# Nanobody mutations against a nuclear transport factor 2 family protein

Target, a nuclear transport factor 2 family protein from Actinomycetota: MEEEIIASYIGFWDARFAANSGTPNPDDPALREVATGEQLETVINETRANLEQGLAFRPADDPANIQQVTVIEVDGDRAVVQECVVTDGVIVRRDSGQIVNDEVATHNVRGELLLVDGVWRVSLARLVQRWEGVAGCALAS

Starting nanobody (numbered sequentially, not by an antibody scheme): QVQLVESGGGLVQVGGSLRLSCVVSGSVSSLRTMGWYRQAPGKRREMVADISSSGYTDYAGSVKGRFTISRDNAKKTSYLQMNNVKPEDTGVYYCRLGYRQAYWGQGTQVTVSS

The two are predicted to dock like this:
Amino acid sequence: MEEEIIASYIGFWDARFAANSGTPNPDDPALREVATGEQLETVINETRANLEQGLAFRPADDPANIQQVTVIEVDGDRAVVQECVVTDGVIVRRDSGQIVNDEVATHNVRGELLLVDGVWRVSLARLVQRWEGVAGCALAS
Amino acid sequence: QVQLVESGGGLVQVGGSLRLSCVVSGSVSSLRTMGWYRQAPGKRREMVADISSSGYTDYAGSVKGRFTISRDNAKKTSYLQMNNVKPEDTGVYYCRLGYRQAYWGQGTQVTVSS
């Protein structure tokens, strides 16, 4: 149960990144498989904006590769996770590869998931705290 | 601990074909996105192809129509079928698992010769 919740939570962020790589695709069906409710609307709108603005995601060449996800509540078809993650993906202009944003930050995120048709899907991801660089998750571990 | 092992690299003639494999070992969800990246000498590592857990694919423009990514979730394996290879396809090919906590393989050399 907790393994499935964590897997779905991580899978959402992978799908979001993939949908925004290359040519952003707001109609990517993978997004609906991993997200629902408010978070689904958020990720679709973000992806559409990136497509319209000529932006795309690119993974860091040398990623910090720090992510910690803990299930803090499970209540029926609802779950809450706490994530500490270093975000070091890069936003580029699709036409040129010009870097628009290469900030590295540590995010403390509260995630909510709903069990929908037997599949956990992210319904909300809310930033709780942000630090520059990698300090937050490195200190927690 | 998660490990990625690439195989299938080597020498291939221009216009030829090569199939790369990446096997994931360790405890990992099948929900992770898999991908292939490459690095030519003197250049930065670039995306070649991605495939989502449900099979949706995306490709770099330079390989679209020539390369095909696929995956077998039961075997925890991704494949890169490289057809009609060109000299610019020469480089070290790395498989990738995930983005938010990404794992990389050690790389496999592909050399396209005339």
């Amino acid at each position: 149960m907790e393994e499935e919740i964590i897997a779905s939570y991580i899978g959402f962020w992978d799908a979001r990144f993939a949908a925004n790589s290359g040519t952003p695709n707001p109609d990517d069906p993978a997004l609906r498989e991993v997200a629902t409710g408010e978070q689904l609307e958020t990720v679709i709108n973000e992806t559409r904006a990136n497509l319209e603005q000529g932006l795309a995601f690119r993974p860091a060449d040398d990623p910090a590769n720090i992510q910690q996800v803990t299930v803090i509540e499970v209540d029926g078809d609802r779950a809450v996770v706490q994530e500490c993650v270093v975000t070091d993906g890069v936003i580029v202009r699709r036409d040129s590869g010009q870097i628009v944003n290469d900030e590295v930050a540590t995010h403390n995120v509260r995630g909510e998931l709903l069990l929908v048709d037997g599949v956990w899907r992210v319904s909300l991801a809310r930033l709780v705290q942000r630090w520059e660089g990698v300090a937050g998750c490195a200190l927690a571990s | 601990q998660v490990q990625l092992v690439e195989s299938g690299g080597g020498l291939v003639q221009v216009g030829g074909s090569l199939r790369l494999s990446c096997v994931v070992s360790g405890s990992v969800s099948s929900l992770r996105t898999m991908g292939w990246y490459r690095q030519a000498p003197g250049k930065r590592r670039e995306m070649v192809a991605d495939i989502s857990s449900s099979g949706y694919t995306d490709y770099a423009g330079s390989v679209k129509g020539r390369f095909t990514i696929s995956r077998d979730n039961a075997k925890k394996t991704s494949y890169l079928q490289m057809n009609n290879v060109k000299p610019e396809d020469t480089g070290v090919y790395y498989c990738r698992l995930g983005y938010r906590q990404a794992y990389w393989g050690q790389g496999t050399q592909v050399t396209v010769s005339s």

All structures and outcomes here are computed predictions, and none has been confirmed by experiment.

## Trial 1: R32T

Problem. The starting nanobody is the first reference, the best design so far. Its CDR1 residue Arg32 lies against target Ile10 and Asp14 and forms a salt bridge with the latter. What happens when it becomes threonine?

Solution. The mutation is predicted to be strongly deleterious and is dropped. The nanobody can no longer be placed reliably on the target, probably because a short, neutral threonine supplies neither arginine's reach nor its charge.

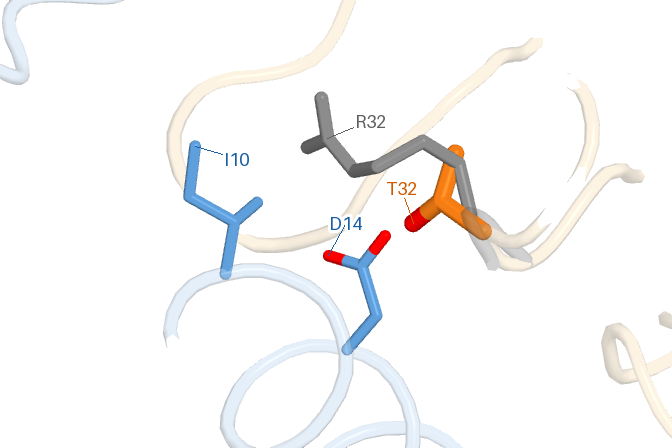
R32T overlaid on the earlier pose near target Ile10 and Asp14, with the old side chain gray, the new one orange and target residues blue. Here and below, any dashes link polar atoms that lie close in one sampled model; only those that persist from model to model count as bonds in the text.

## Trial 2: L31T/T33V/Y99L

Problem. In CDR1, Leu31 touches target Ala7, and Thr33 makes a backbone hydrogen bond to target Asp14. In CDR3, Tyr99 makes a similar bond and contacts target Asp14, Phe17, Ala18 and Pro59. How do threonine, valine and leucine fare in their places?

Solution. The modelled interaction gets much weaker, and the reference stands. No dependable binding orientation emerges. Losing the broad aromatic surface at position 99 may matter, but the three effects cannot be separated.

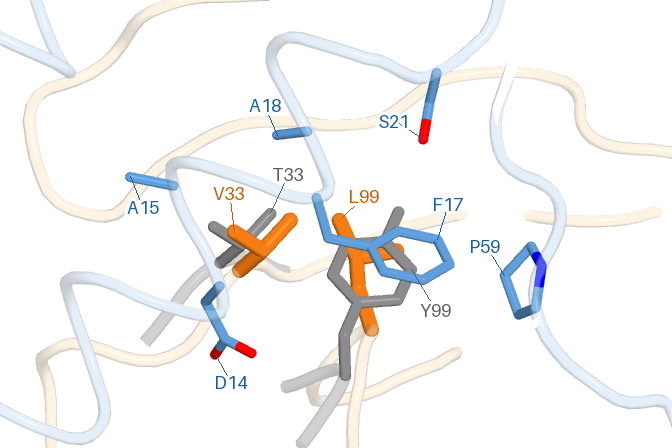
Y99L and T33V, with target Asp14, Phe17, Ala18 and Pro59.

## Trial 3: S54N/Y99R/Q101E

Problem. Binder Ser54, in CDR2, hydrogen-bonds to target Glu33. In CDR3, Tyr99 covers the patch around target Phe17, and Gln101 touches target Gln67. What follows from introducing an amide, a positive charge and a negative charge, respectively?

Solution. This set is predicted to be highly deleterious and is discarded. The binder's placement becomes uncertain. Arginine may suit the largely nonpolar patch poorly, and glutamate may be unwelcome on an acidic target, although neither is tested alone here.

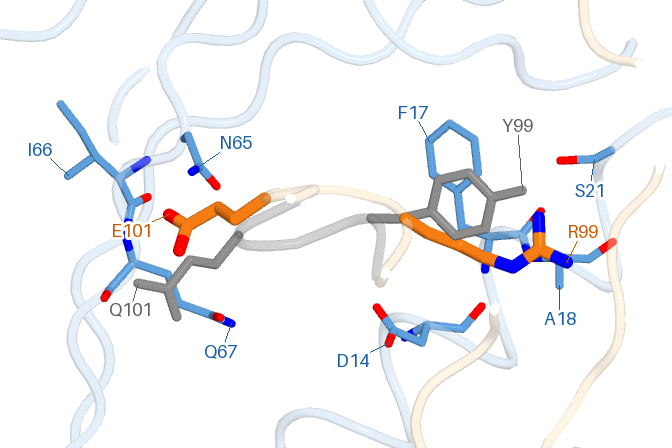
Y99R and Q101E superimposed on the earlier pose, near target Asp14, Phe17, Asn65 and Gln67.

## Trial 4: Y56T/R100K/Y103S

Problem. Tyr56 in CDR2 rests on target Pro29. Binder Arg100 contacts target Trp13, Gln67 and Val85, with a salt bridge to Glu83 and a backbone hydrogen bond to Asp14. Binder Tyr103 has no consistent partner. What if both tyrosines shrink and the arginine becomes lysine?

Solution. The reference is kept, as the modelled interaction gets far weaker. The complex has no well-defined arrangement. Preserving the charge at position 100 is not enough in this combination; the cost could come from losing the flat guanidinium group, either ring, or several of these.

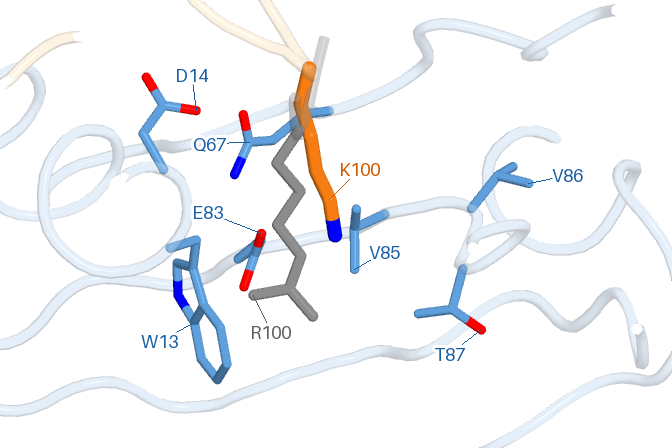
R100K among target Trp13, Gln67, Glu83 and Val85.

## Trial 5: S29A

Problem. Ser29 in CDR1 only grazes target Ala7. Does removing its hydroxyl matter?

Solution. The mutation is predicted to be deleterious, so serine stays. Ala29 makes no lasting contact, and the binder shifts: its Leu31 leaves target Ala7, and its Arg32 leaves target Ile10. Binder Ser54 trades its hydrogen bond to target Glu33 for one to Asp28 and now touches Pro29. The serine may therefore help to position CDR1.

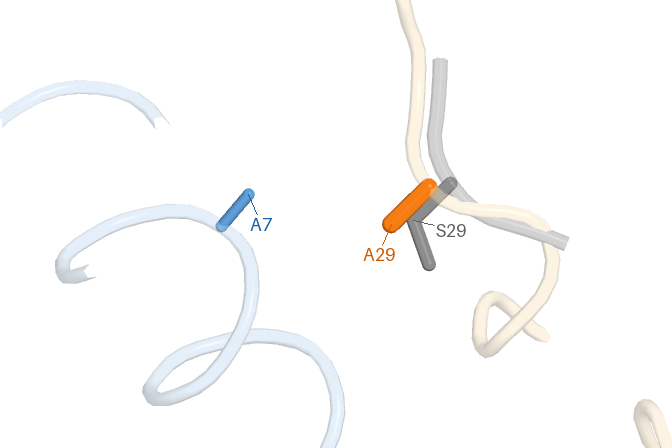
S29A near target Ala7, with the old binder overlaid on the new pose.

## Trial 6: R32Y

Problem. Binder Arg32 touches target Ile10 and Asp14 and pairs with the aspartate's charge. What does a large, neutral tyrosine do here?

Solution. The modelled interaction gets weaker, and arginine is retained. Tyr32 still touches both residues, but the salt bridge is gone. Binder Thr33 gains a hydrogen bond to Asp14, while binder Arg100 loses its backbone bond to it. Bulk seems to replace part of arginine's role, which would explain a smaller penalty than with threonine.

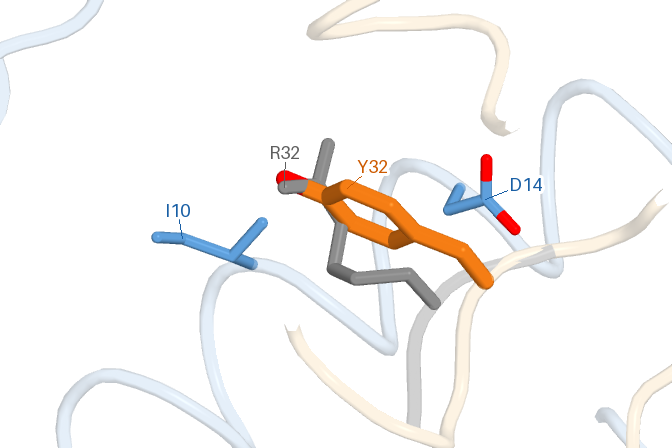
R32Y beside target Ile10 and Asp14.

## Trial 7: Y99F

Problem. Binder Tyr99 sits against target Asp14, Phe17, Ala18 and Pro59. What is the effect of keeping its ring and deleting its hydroxyl?

Solution. The effect is predicted to be deleterious, and the reference is unchanged. Phe99 preserves those contacts and the backbone hydrogen bond to Asp14, although neighboring Arg100 loses its own backbone bond to that residue. A subtle loop adjustment is possible, but the contacts at position 99 do not explain the result.

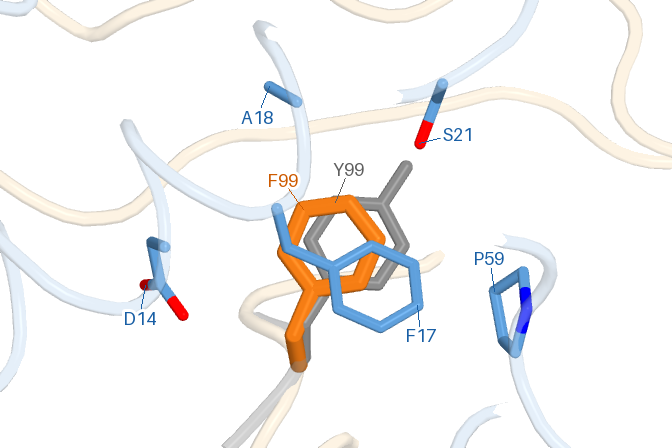
Y99F with target Asp14, Phe17, Ala18, Ser21 and Pro59.

## Trial 8: S29G

Problem. Binder Ser29 lies at the fringe of the interface, just brushing target Ala7. What if it loses its side chain entirely?

Solution. The modelled interaction weakens, and glycine is not adopted. Gly29 remains marginally in touch with Ala7, while binder Arg100 loses its backbone hydrogen bond to target Asp14. Since alanine also fares worse, the serine hydroxyl may support the shape of CDR1, though no target contact demonstrates this.

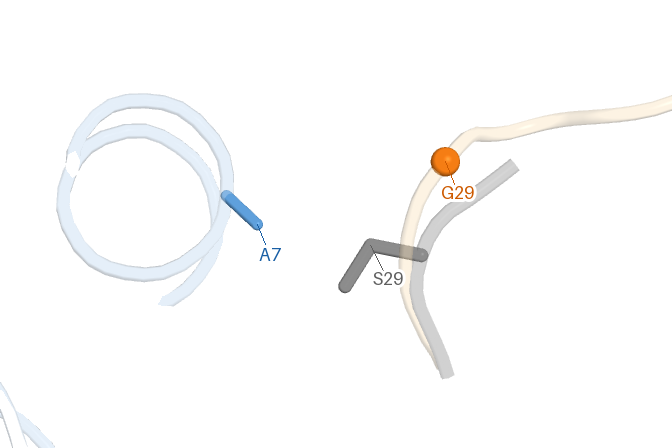
S29G next to target Ala7.

## Trial 9: Q101V

Problem. Gln101 in CDR3 leans on target Gln67. How does a shorter, branched, nonpolar valine compare?

Solution. Valine is predicted to be beneficial, and this variant becomes the reference. Val101 contacts target Asn65 as well as Gln67, and binder Arg100 exchanges its packing against Gln67 for a backbone hydrogen bond to it. Valine favors an extended backbone, which may help CDR3 lie along this stretch of the target.

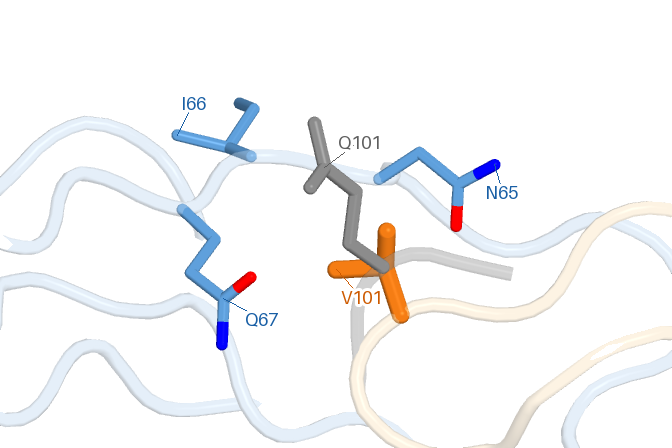
Q101V alongside target Asn65, Ile66 and Gln67.

## Trial 10: V101E

Problem. Binder Val101 now touches target Asn65 and Gln67. What does glutamate, similar in shape to the original glutamine but charged, do there?

Solution. The modelled interaction gets much weaker, so valine remains. No trustworthy docking geometry is found. Because glutamine was accommodated, negative charge is the likelier cause than size: a carboxylate is costly to bury, and this target is already rich in acidic residues.

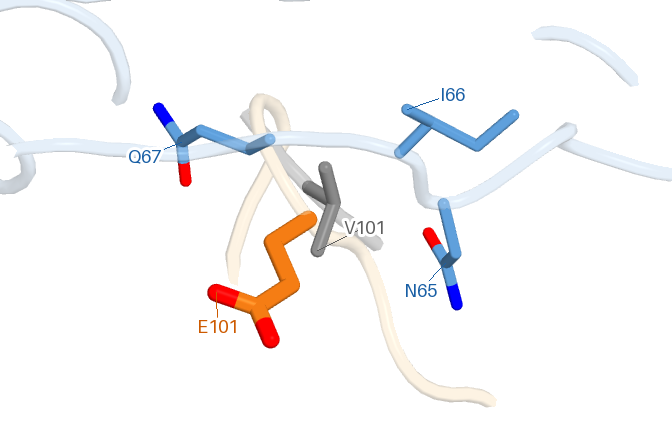
V101E with target Asn65, Ile66 and Gln67.

## Trial 11: Y99R/R100Y/A102R

Problem. Binder Tyr99 covers the target's Phe17 patch. Binder Arg100 touches target Trp13 and Val85, pairs with Glu83, makes backbone bonds to Asp14 and Gln67, and lies near the like-charged Arg16. Binder Ala102 makes a backbone hydrogen bond to target Asn65. What if the first two swap identities and the third becomes arginine?

Solution. The combination is predicted to be severely deleterious and is set aside. The binding mode is left unresolved. The swap plausibly mismatches ring and charge with their sites, and arginine may crowd position 102, but no single cause is isolated.

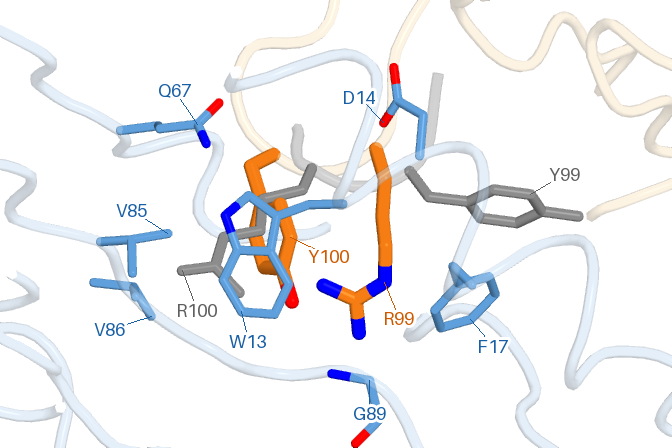
R100Y and Y99R, with target Trp13, Asp14, Phe17, Gln67 and Val85.

## Trial 12: A102G

Problem. Ala102 in CDR3 engages target Asn65 through a backbone hydrogen bond. What comes of removing its methyl group?

Solution. The modelled interaction gets stronger, and A102G joins Q101V in the reference. The bond to Asn65 survives. In the binder framework, Arg45 gains a salt bridge with target Asp61, and Trp104 hydrogen-bonds to the backbone of target Ala60 and Asp61. Binder Arg32 loses its packing against Asp14 but keeps the salt bridge. Glycine's small size or flexibility probably lets the framework settle closer.

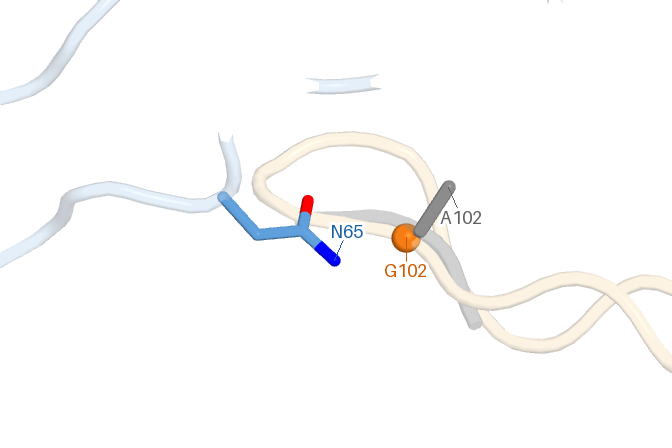
A102G beside target Asn65.

## Trial 13: R32T

Problem. In the updated reference, binder Arg32 touches target Ile10 and forms a salt bridge with Asp14. How does threonine fare in this background?

Solution. Once again it is predicted to be strongly deleterious and is rejected. As in trial 1, the nanobody has no reliable placement, suggesting that the added CDR3 and framework contacts cannot make up for this arginine.

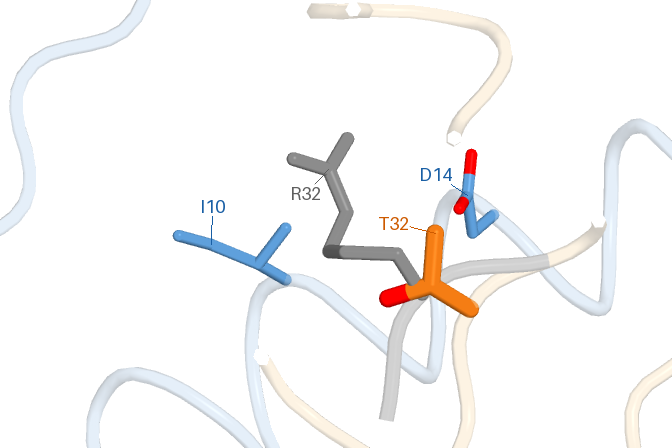
R32T with target Ile10 and Asp14.

## Trial 14: S54K/D58N/Y99F

Problem. In CDR2, Ser54 hydrogen-bonds to target Glu33, and Asp58 only skims target Ser21 and Thr23. Binder Tyr99 contacts target Asp14, Phe17, Ala18 and Pro59. What results from lysine, asparagine and phenylalanine at these positions?

Solution. Together they are predicted to be beneficial, and all three enter the reference. Lys54 lies against Glu33, Asn58 hydrogen-bonds to target Asn25 and Asp28, and Phe99 keeps tyrosine's contacts except Pro59. Binder Met47 reaches target Gly22, and binder Arg32 again presses against Asp14. Binder Arg100 meets Phe17 and moves away from target Arg16, giving up its backbone bonds to Asp14 and Gln67.

A more positive CDR2 plausibly suits the acidic Asp28 and Glu33. Y99F alone was unfavorable in an earlier background, so the gain may come from CDR2, but this trial cannot apportion credit.

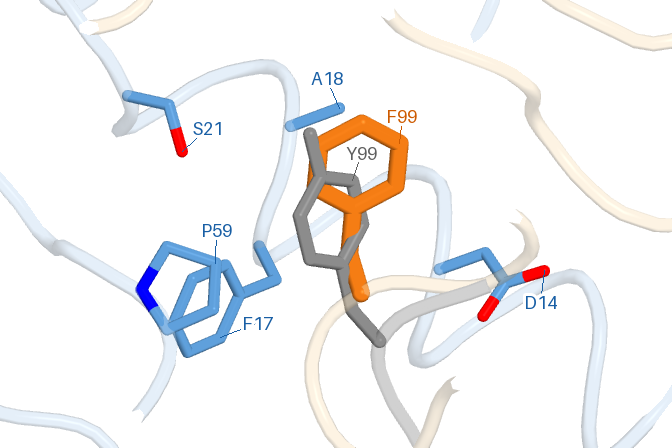
Y99F amid target Asp14, Phe17, Ala18, Ser21 and Pro59.

## Trial 15: R32L/T33A/N58S

Problem. Binder Arg32 contacts target Ile10 and pairs with Asp14, which binder Thr33 also touches and engages by a backbone hydrogen bond. Binder Asn58 hydrogen-bonds to target Asn25 and Asp28. How does the design respond to three smaller side chains?

Solution. The modelled interaction gets far weaker, and none is carried forward. Leu32 touches Asp14 but loses Ile10 and the salt bridge, Ala33 keeps only the backbone bond, and Ser58 finds no stable partner. Binder Phe99 also stops resting against Asp14. The penalty probably reflects lost polar interactions in CDR1, CDR2 or both.

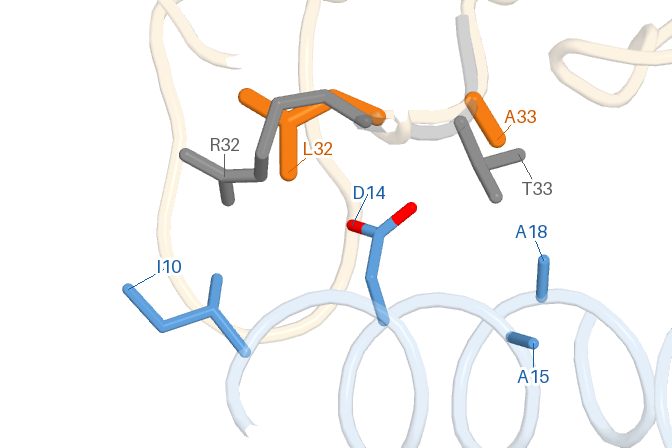
R32L and T33A, with target Ile10, Asp14, Ala15 and Ala18.

## Trial 16: R32E

Problem. Binder Arg32 lies against target Ile10 and its salt-bridge partner Asp14. What does glutamate do in its place?

Solution. The mutation is predicted to be highly deleterious, leaving the reference as it is. No credible arrangement of the complex remains. Reversing the charge most likely turns attraction to Asp14 into repulsion.

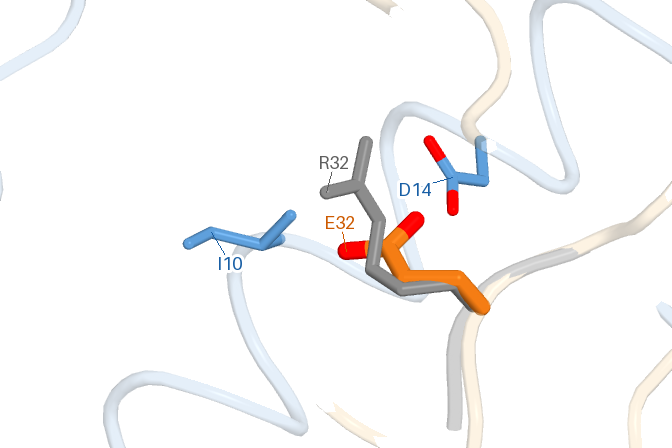
R32E overlaid on the earlier pose, near target Ile10 and Asp14.

## Trial 17: T33H

Problem. Binder Thr33 touches target Asp14 and makes a backbone hydrogen bond to it. What changes with a larger histidine?

Solution. The mutation is predicted to be about neutral, and the reference keeps threonine. His33 preserves both interactions and also reaches target Ala15 and Ala18. The backbone bond, available to either residue, may be what matters most here, since the extra contacts bring no clear gain.

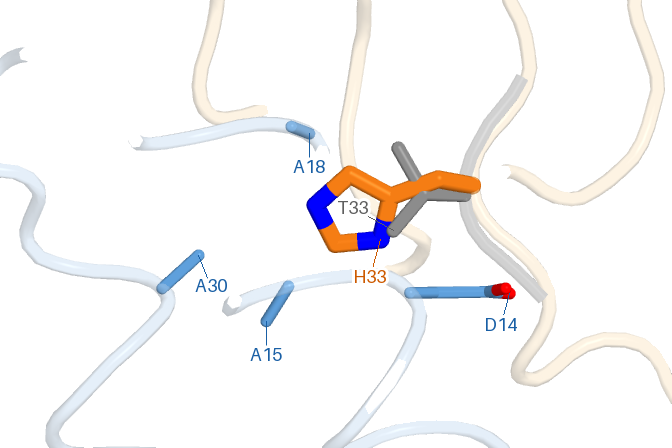
T33H with target Asp14, Ala15, Ala18 and Ala30.

## Final design: S54K/D58N/Y99F/Q101V/A102G

The best design overall is the reference established in trial 14. Its interface is predicted with confidence, and its modelled interaction is much stronger than that of the starting nanobody.

Final sequence: QVQLVESGGGLVQVGGSLRLSCVVSGSVSSLRTMGWYRQAPGKRREMVADISSKGYTNYAGSVKGRFTISRDNAKKTSYLQMNNVKPEDTGVYYCRLGFRVGYWGQGTQVTVSS

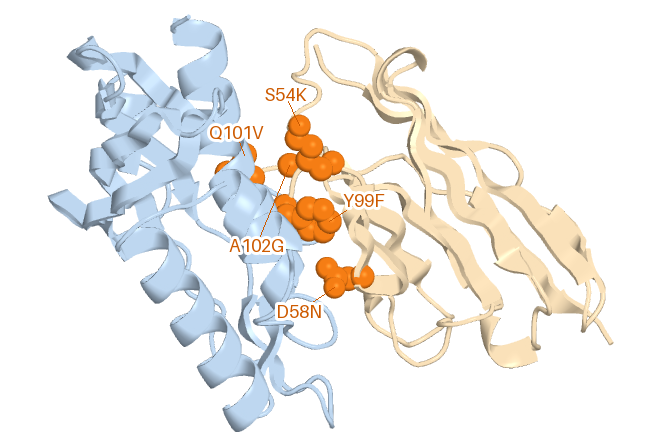
The whole final complex, with the target pale blue, the binder pale orange and the side chains that differ from the start as orange spheres.

## What this target wants from a binder

The predictions favor a binder anchored around target Asp14. Binder Arg32 supplies the salt bridge, and positions 33 and 99 add backbone hydrogen bonds. An aromatic residue at 99 covers target Phe17 and Ala18, while binder Arg100 lies against target Trp13, Phe17 and Val85 and pairs with Glu83. The case for the ring and Arg100 is less direct, as they were removed only in combinations.

Further along CDR3, the predictions favor compact valine at 101 and glycine at 102, with framework Arg45 and Trp104 engaging the target loop around Asp61. In CDR2, lysine at 54 and neutral, hydrogen-bonding asparagine at 58 appear to suit the acidic surface, although they were introduced only as part of a set.

The predictions argue against removing or reversing the charge at binder position 32, placing glutamate at 101, and trimming Ser29 to alanine or glycine, even though it hardly meets the target.